The target is a co-chaperone DjlA N-terminal domain-containing protein from Alphaproteobacteria. Its site is a mostly helical surface that mixes hydrophobic and charged side chains, with contributions from nearby loops.

Target sequence: MIAFLKSLLSDESDKAAVSLPNEERVATAALLVEAALSDNDFQDVERDAITAVLVRHYGISDADAREVVHQAEIAHAESEQLFYFTRTIKDSFPFESRVQMIEMLWEIAYADGKLSKFEANLVRRIAGLIYVSDRDRGDARKRVMARLGIKED

Starting minibinder, 83 residues: SPPMTLNELFLFLYDIRDESAEKEGVSEEAVGDFVHEAVELIKEKIPDPSKYDELAKRIAELVDEIDYSSEEAVLEFIEEFAQ

The two are predicted to dock like this:
């Protein structure tokens, strides 16, 4: 977490470092969009929820988060992007970042206070595809439920 | 009806491998590695999406015929199907 943010705030003049954080944010946003579109309907409510999750977890402005979401929506319209983004994340992201992404997926899945089997299965599949174990996925779910005040059923 | 997309094929392959991997005690990382390798091969050798419905059917039949879904057997089948 801190290392990712520090790479964004590095005093190095290398623009490649800036490119990498933006690509990671777009990949994460693309996964969140995929989770939100589980019922094939993307509305302002889902967009706002994803935006808020990105602001909270990456510490970026609302305007920057909305731009990342917009770029992710464009990328998602192409039918092949889940493969690309999960591969990029598993190959390029440190463990802490991958677990953080699963937490964000749980937050989106719980956005209306309840979880469907479809959403839970999608999070499980994505976790496996980005090298997050069943234990770490389950621990992330519990942290999100506690944070949101959702009791276990 | 629209043909199967690559995303749908990708998730289908994950589900097939994940079910057999659970019985074998194979890690989620290994399942993900296989599925990414299989889809990369499909993109390289079978770029025409109109073939994905038939490919998925044939892979499901292969997995059902053998008691154990071998990653190597599925990858070899993808290469044979591409020819």
């Amino acid at each position: 977490m801190i290392a990712f943010l520090k790479s964004l705030l590095s005093d190095e003049s290398d623009k490649a470092a800036v490119s990498l954080p933006n690509e990671e944010r777009v990949a994460t946003a693309a996964l969140l969009v995929e989770a939100a579109l589980s019922d094939n309907d993307f509305q302002d409510v889902e967009r706002d929820a994803i935006t808020a999750v990105l602001v909270r977890h990456y510490g970026i402005s609302d305007a920057d988060a909305r731009e990342v979401v917009h770029q992710a929506e464009i990328a998602h319209a192409e039918s092949e992007q889940l493969f690309y983004f999960t591969r990029t994340i598993k190959d390029s992201f440190p463990f802490e970042s991958r677990v953080q992404m699963i937490e964000m997926l749980w937050e989106i899945a719980y956005a209306d206070g309840k979880l469907s089997k479809f959403e839970a299965n999608l999070v499980r599949r994505i976790a496996g595809l980005i090298y997050v174990s069943d234990r770490d996925r389950g621990d992330a779910r519990k942290r999100v439920m506690a944070r949101l005040g959702i009791k276990e059923d | 009806s629209p043909p199967m997309t690559l995303n749908e094929l990708f998730l289908f392959l994950y589900d097939i491998r994940d079910e057999s991997a659970e019985k074998e005690g194979v890690s989620e990382e290994a399942v993900g590695d296989f599925v990414h390798e299989a889809v990369e091969l499909i993109k390289e050798k079978i770029p025409d999406p109109s073939k994905y419905d038939e490919l998925a059917k044939r892979i499901a039949e292969l997995v059902d015929e053998i008691d154990y879904s071998s990653e190597e057997a599925v990858l070899e089948f993808i290469e044979e199907f591409a020819q």

All structures and binding effects here are inferred by computation, not observed in experiments. Each mutant is made from the running best, initially the starting design, and compared with it.

## Asn7Trp

Problem: What does Asn7Trp do in binder helix 1?

Solution: Predicted affinity holds steady, and Asn7 stays. Asparagine hydrogen-bonds to the target's Leu82 backbone. Tryptophan instead bonds to target Glu34 and reaches Phe83, Thr86 and Ile126, but binder Phe10 and Leu11 lose target Leu82. Gains and losses may cancel.

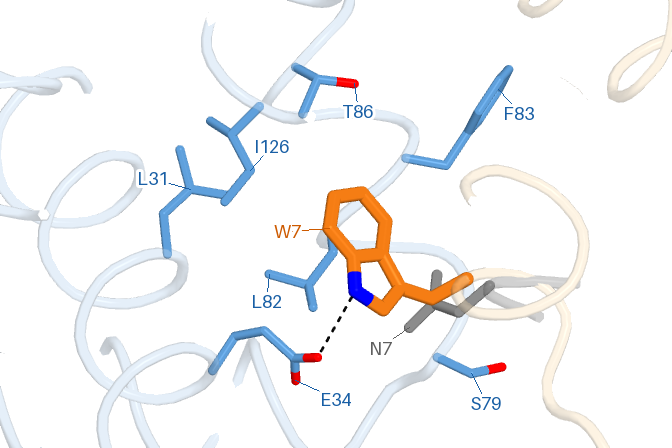
Asn7Trp, with the old side chain gray, the new one orange, and target residues including Glu34, Leu82 and Phe83 blue. Only one of the repeated predictions is pictured each time, with dashes for its possible hydrogen bonds; a bond that most other predictions lack is treated as absent in the text.

## Asp15Gln

Problem: How does Asp15Gln, removing a charge from helix 1, fare?

Solution: Predicted affinity falls, so Asp15 remains. Aspartate forms a salt bridge with target Arg125, whereas glutamine cannot be placed reliably. Losing the charge pair is the likely cost.

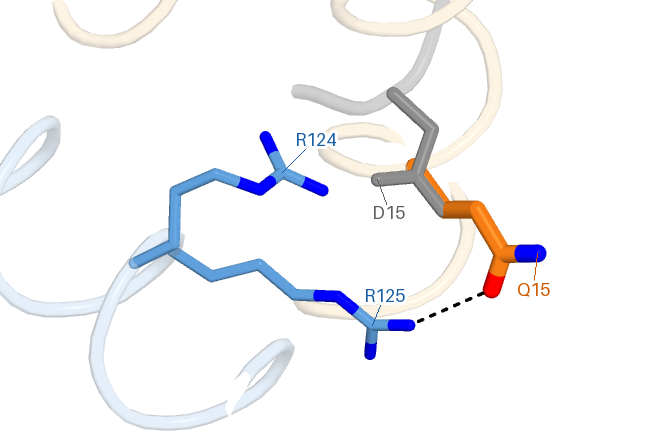
Asp15Gln beside target Arg124 and Arg125.

## Glu28Lys

Problem: What follows from Glu28Lys, a charge reversal in helix 2?

Solution: The modelled interface improves, making this the running best. Glutamate sits near the target's similarly negative Asp134. Lysine only grazes target Gly128 and Asp134, so relief of repulsion probably matters more than new attraction. Binder Asp15 also gains a salt bridge with target Arg124.

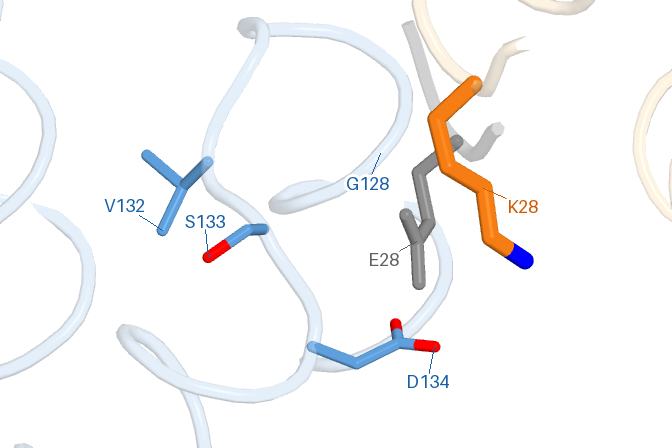
Glu28Lys near target Gly128 and Asp134.

## Gly32Ala

Problem: Gly32Ala adds a methyl group to helix 2. What is the effect?

Solution: Predicted affinity rises sharply, and the mutation is carried forward. Glycine hardly reaches target Leu129, while alanine nestles against both Leu129 and Tyr131. Binder Val35 now meets that leucine too. The methyl probably fills a small hydrophobic gap, and alanine may also steady the helix.

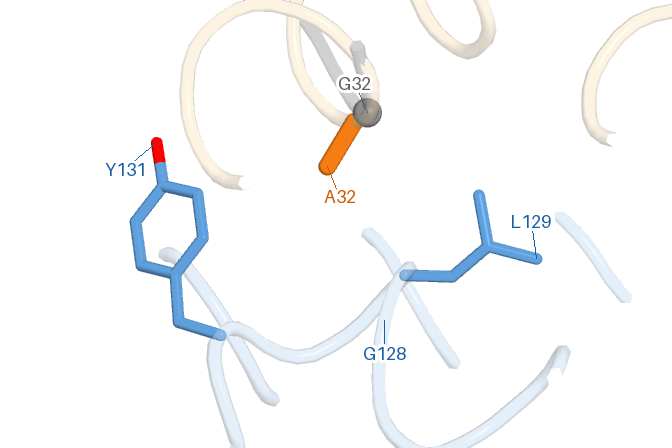
Gly32Ala with target Gly128, Leu129 and Tyr131.

## Val39Trp

Problem: What happens when Val39Trp enlarges a hydrophobic side chain in helix 2?

Solution: The modelled interface deteriorates, and Val39 is retained. Both side chains touch target Phe83. Tryptophan also reaches target Tyr84, to which binder Lys43 gains a hydrogen bond. These added contacts do not explain the decline.

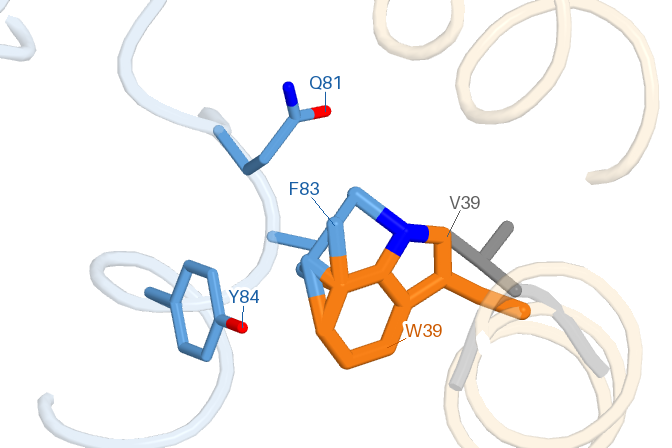
Val39Trp beside target Gln81, Phe83 and Tyr84.

## Thr5Lys

Problem: How does Thr5Lys, in the loop before helix 1, affect the design?

Solution: Predicted affinity is essentially unchanged, so Thr5 stays. Neither residue makes lasting contact with the target, which presumably leaves the new charge without a partner.

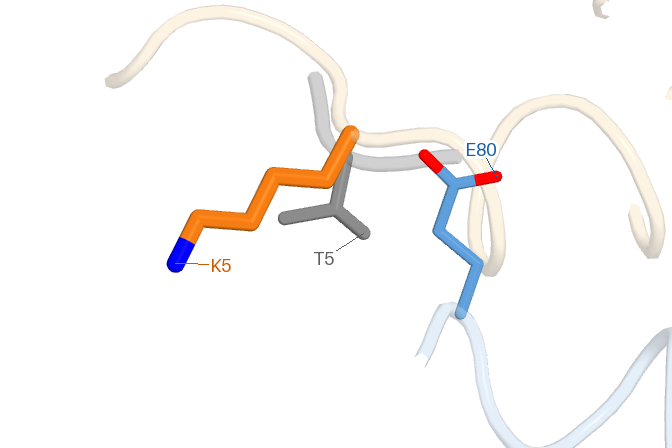
Thr5Lys with target Glu80.

## Tyr14Leu

Problem: Tyr14Leu swaps an aromatic side chain in helix 1 for an aliphatic one. What results?

Solution: Predicted affinity falls steeply, and Tyr14 is kept. Tyrosine lies across target Arg125, Gly128 and Leu129, whereas leucine misses Gly128. Binder Asp15 also loses target Arg124, and binder Val35 loses target Leu129. A flat ring likely suits the shallow surface that glycine leaves on the target helix.

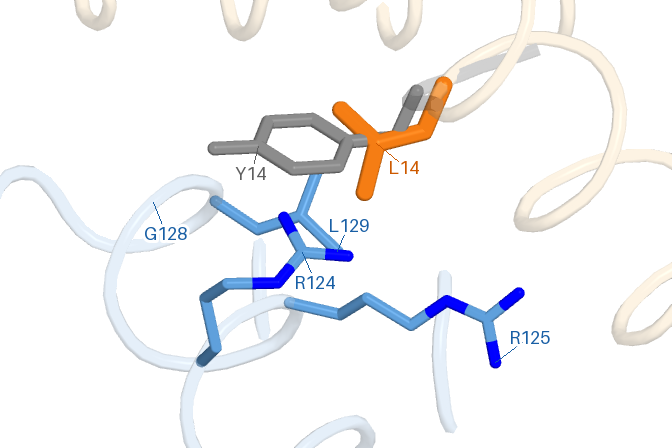
Tyr14Leu against target Arg125, Gly128 and Leu129.

## Val35Trp

Problem: What does the large ring of Val35Trp do in helix 2?

Solution: The modelled interface deteriorates badly, so Val35 remains. Valine rests against target Leu129, but tryptophan finds no stable target contact, and binder Ala32 loses target Tyr131. The bulk may disturb the close fit, outweighing a new salt bridge between binder Lys28 and target Asp134.

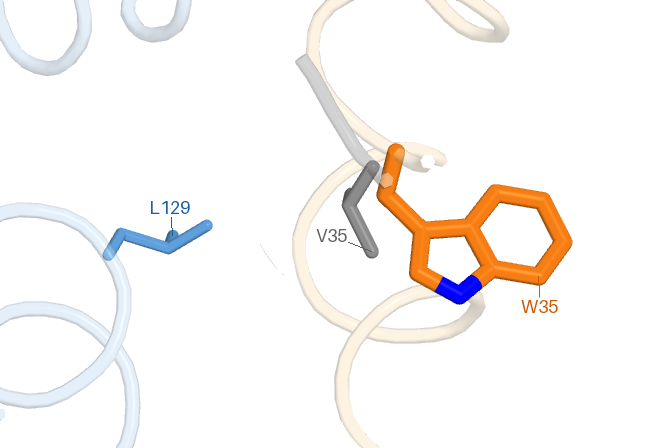
Val35Trp with target Leu129.

## Tyr14Glu

Problem: Tyr14Glu puts an acid in helix 1 near the target's arginines. How does it fare?

Solution: There is a large fall in predicted affinity, and Tyr14 stays. The ring covering target Arg125, Gly128 and Leu129 is gone, and glutamate's placement is uncertain. As with leucine, the missing aromatic surface is a plausible cause.

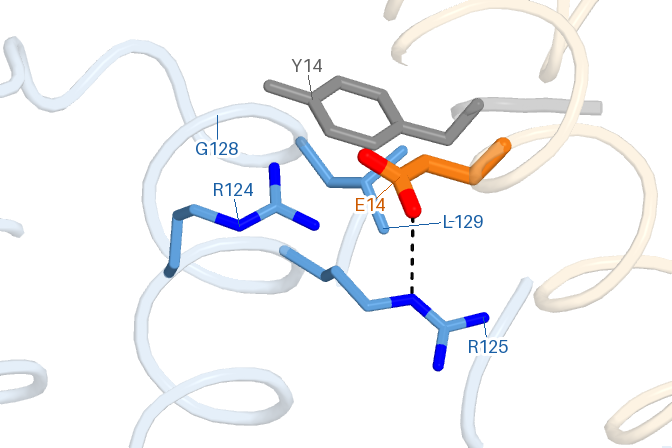
Tyr14Glu near target Arg124, Arg125, Gly128 and Leu129.

## His36Val

Problem: What comes of His36Val, which makes a helix 2 position nonpolar?

Solution: The modelled interface deteriorates, leaving His36 in place. Histidine sits among target Phe83, Thr86, Arg87, Lys90 and Leu129, hydrogen-bonding to Thr86 and the Arg87 backbone. Valine touches only Phe83 and Arg87, apparently lacking the reach and polar atoms this spot favors.

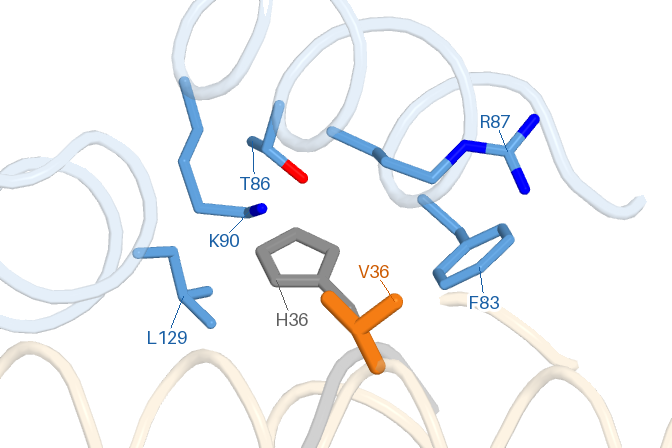
His36Val among target Phe83, Thr86, Arg87, Lys90 and Leu129.

## Phe77Leu

Problem: What does Phe77Leu do in helix 4?

Solution: Predicted affinity stays level, and Phe77 is retained. Neither side chain engages the target. Binder Leu6 loses contact with target Phe83, at no evident cost.

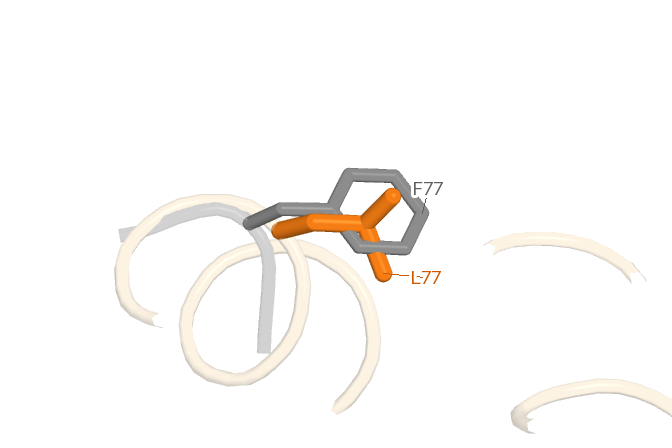
Phe77Leu, with no target residue close enough to show.

## Asn7Glu

Problem: How does the design respond to Asn7Glu, adding a charge to helix 1?

Solution: Predicted affinity falls, so Asn7 remains. In the running best, asparagine hydrogen-bonds to target Glu34 and the backbones of Glu80 and Leu82. Glutamate still touches Leu82 but gives up those bonds and brings negative charge near Glu34. Both effects probably contribute, since the tolerated tryptophan is uncharged and bonds to Glu34.

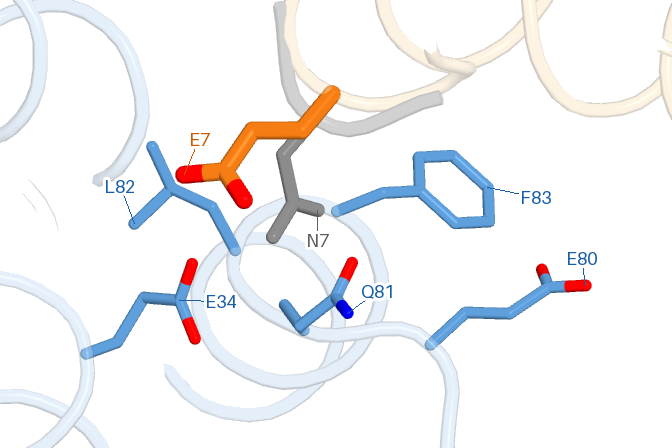
Asn7Glu beside target Glu34, Glu80 and Leu82.

## Phe10Gly

Problem: Phe10Gly removes a side chain from helix 1. What results?

Solution: The modelled interface improves, and this mutant becomes the running best. Phenylalanine contacts target Leu82, Phe83, Thr86 and Leu129, while glycine merely brushes Phe83. However, binder Leu11 and Val35 now settle against target Phe83 as binder Leu6 and Lys43 release it. Removing the ring may let that target side chain seat better between the binder's helices.

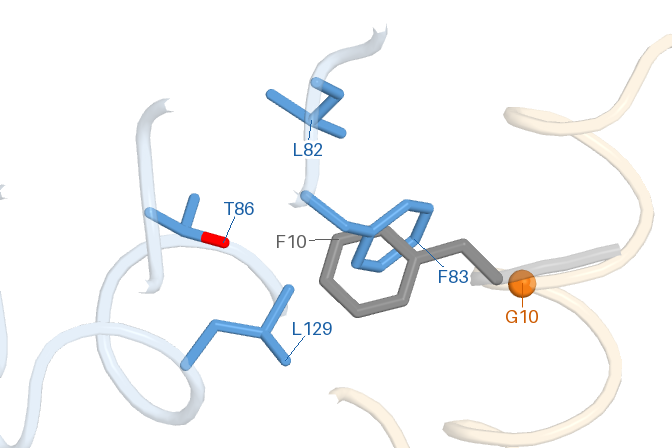
Phe10Gly with target Leu82, Phe83, Thr86 and Leu129.

## His36Glu

Problem: What happens when His36Glu places an acid in helix 2 near basic target residues?

Solution: Predicted affinity falls, and His36 is kept. Glutamate touches target Arg87 and forms a salt bridge with Lys90, but binder Asp33 loses its own bridge to that lysine. As with valine, losing histidine's hydrogen bonds and broad packing likely explains the decline.

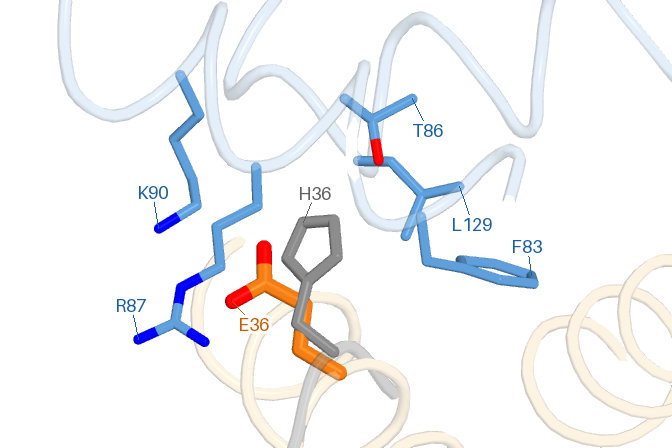
His36Glu among target Thr86, Arg87 and Lys90.

## Lys43Gln

Problem: What is the effect of Lys43Gln, removing a positive charge from helix 2?

Solution: The modelled interface is about as good as before, so Lys43 stays. In the running best, lysine only skims target Glu80 and Gln81. Glutamine leans on Gln81 and hydrogen-bonds to it, but such a bond may gain little over bonding to water.

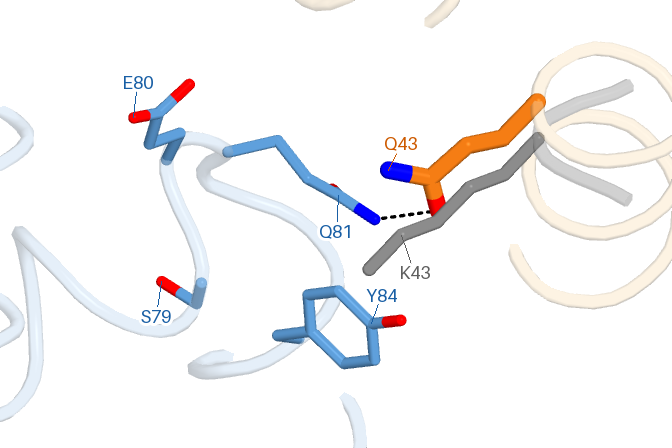
Lys43Gln near target Glu80 and Gln81.

## Ala32Asp

Problem: How does Ala32Asp, adding a carboxylate to helix 2, turn out?

Solution: The modelled interface deteriorates severely, and Ala32 remains. Aspartate trades alanine's contacts with target Leu129 and Tyr131 for a salt bridge with Arg87. Binder Asp33 shifts to that arginine too, losing its bonds to target Lys90 and Tyr131, and binder Asp18 loses target Arg124. Together with the glycine comparison, this suggests a niche suited to a small nonpolar group.

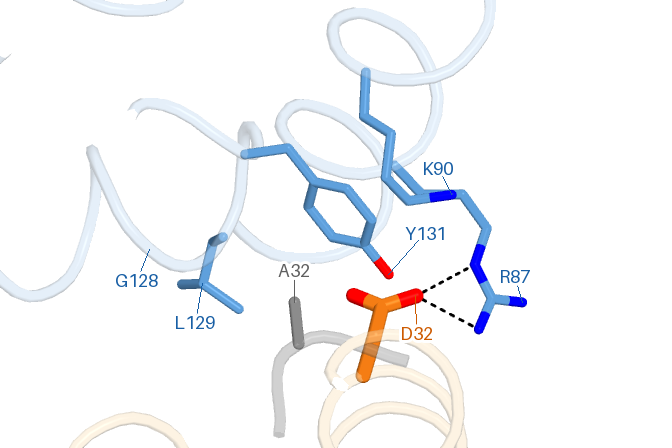
Ala32Asp with target Arg87, Lys90, Leu129 and Tyr131.

## What the target wants

The best design is Glu28Lys + Gly32Ala + Phe10Gly, with a confidently modelled interface and predicted affinity far above the start.

Final sequence: SPPMTLNELGLFLYDIRDESAEKEGVSKEAVADFVHEAVELIKEKIPDPSKYDELAKRIAELVDEIDYSSEEAVLEFIEEFAQ

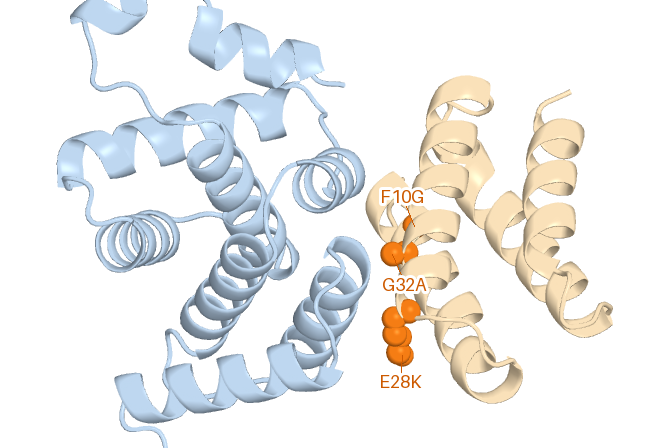
The final complex, with the target pale blue, the binder pale orange and the mutated side chains as orange spheres.

The predictions favor binder helices 1 and 2 fitting closely around target Phe83 and Leu129. On the binder, that means aromatic Tyr14, small nonpolar Ala32, compact Val35 and Val39, and glycine over phenylalanine at position 10. Binder His36 supplies both packing and hydrogen bonds, while position 7 suits an uncharged hydrogen-bond donor.

Around this core, binder Asp15 and Asp18 meet the target's Arg124 and Arg125 patch, and binder Asp33 and Glu40 pair with target Lys90 and Arg87, though only Asp15 is tested directly. The predictions disfavor acids at binder positions 7, 14, 28, 32 and 36, tryptophan at 35 or 39, and loss of the rings at 14 or 36.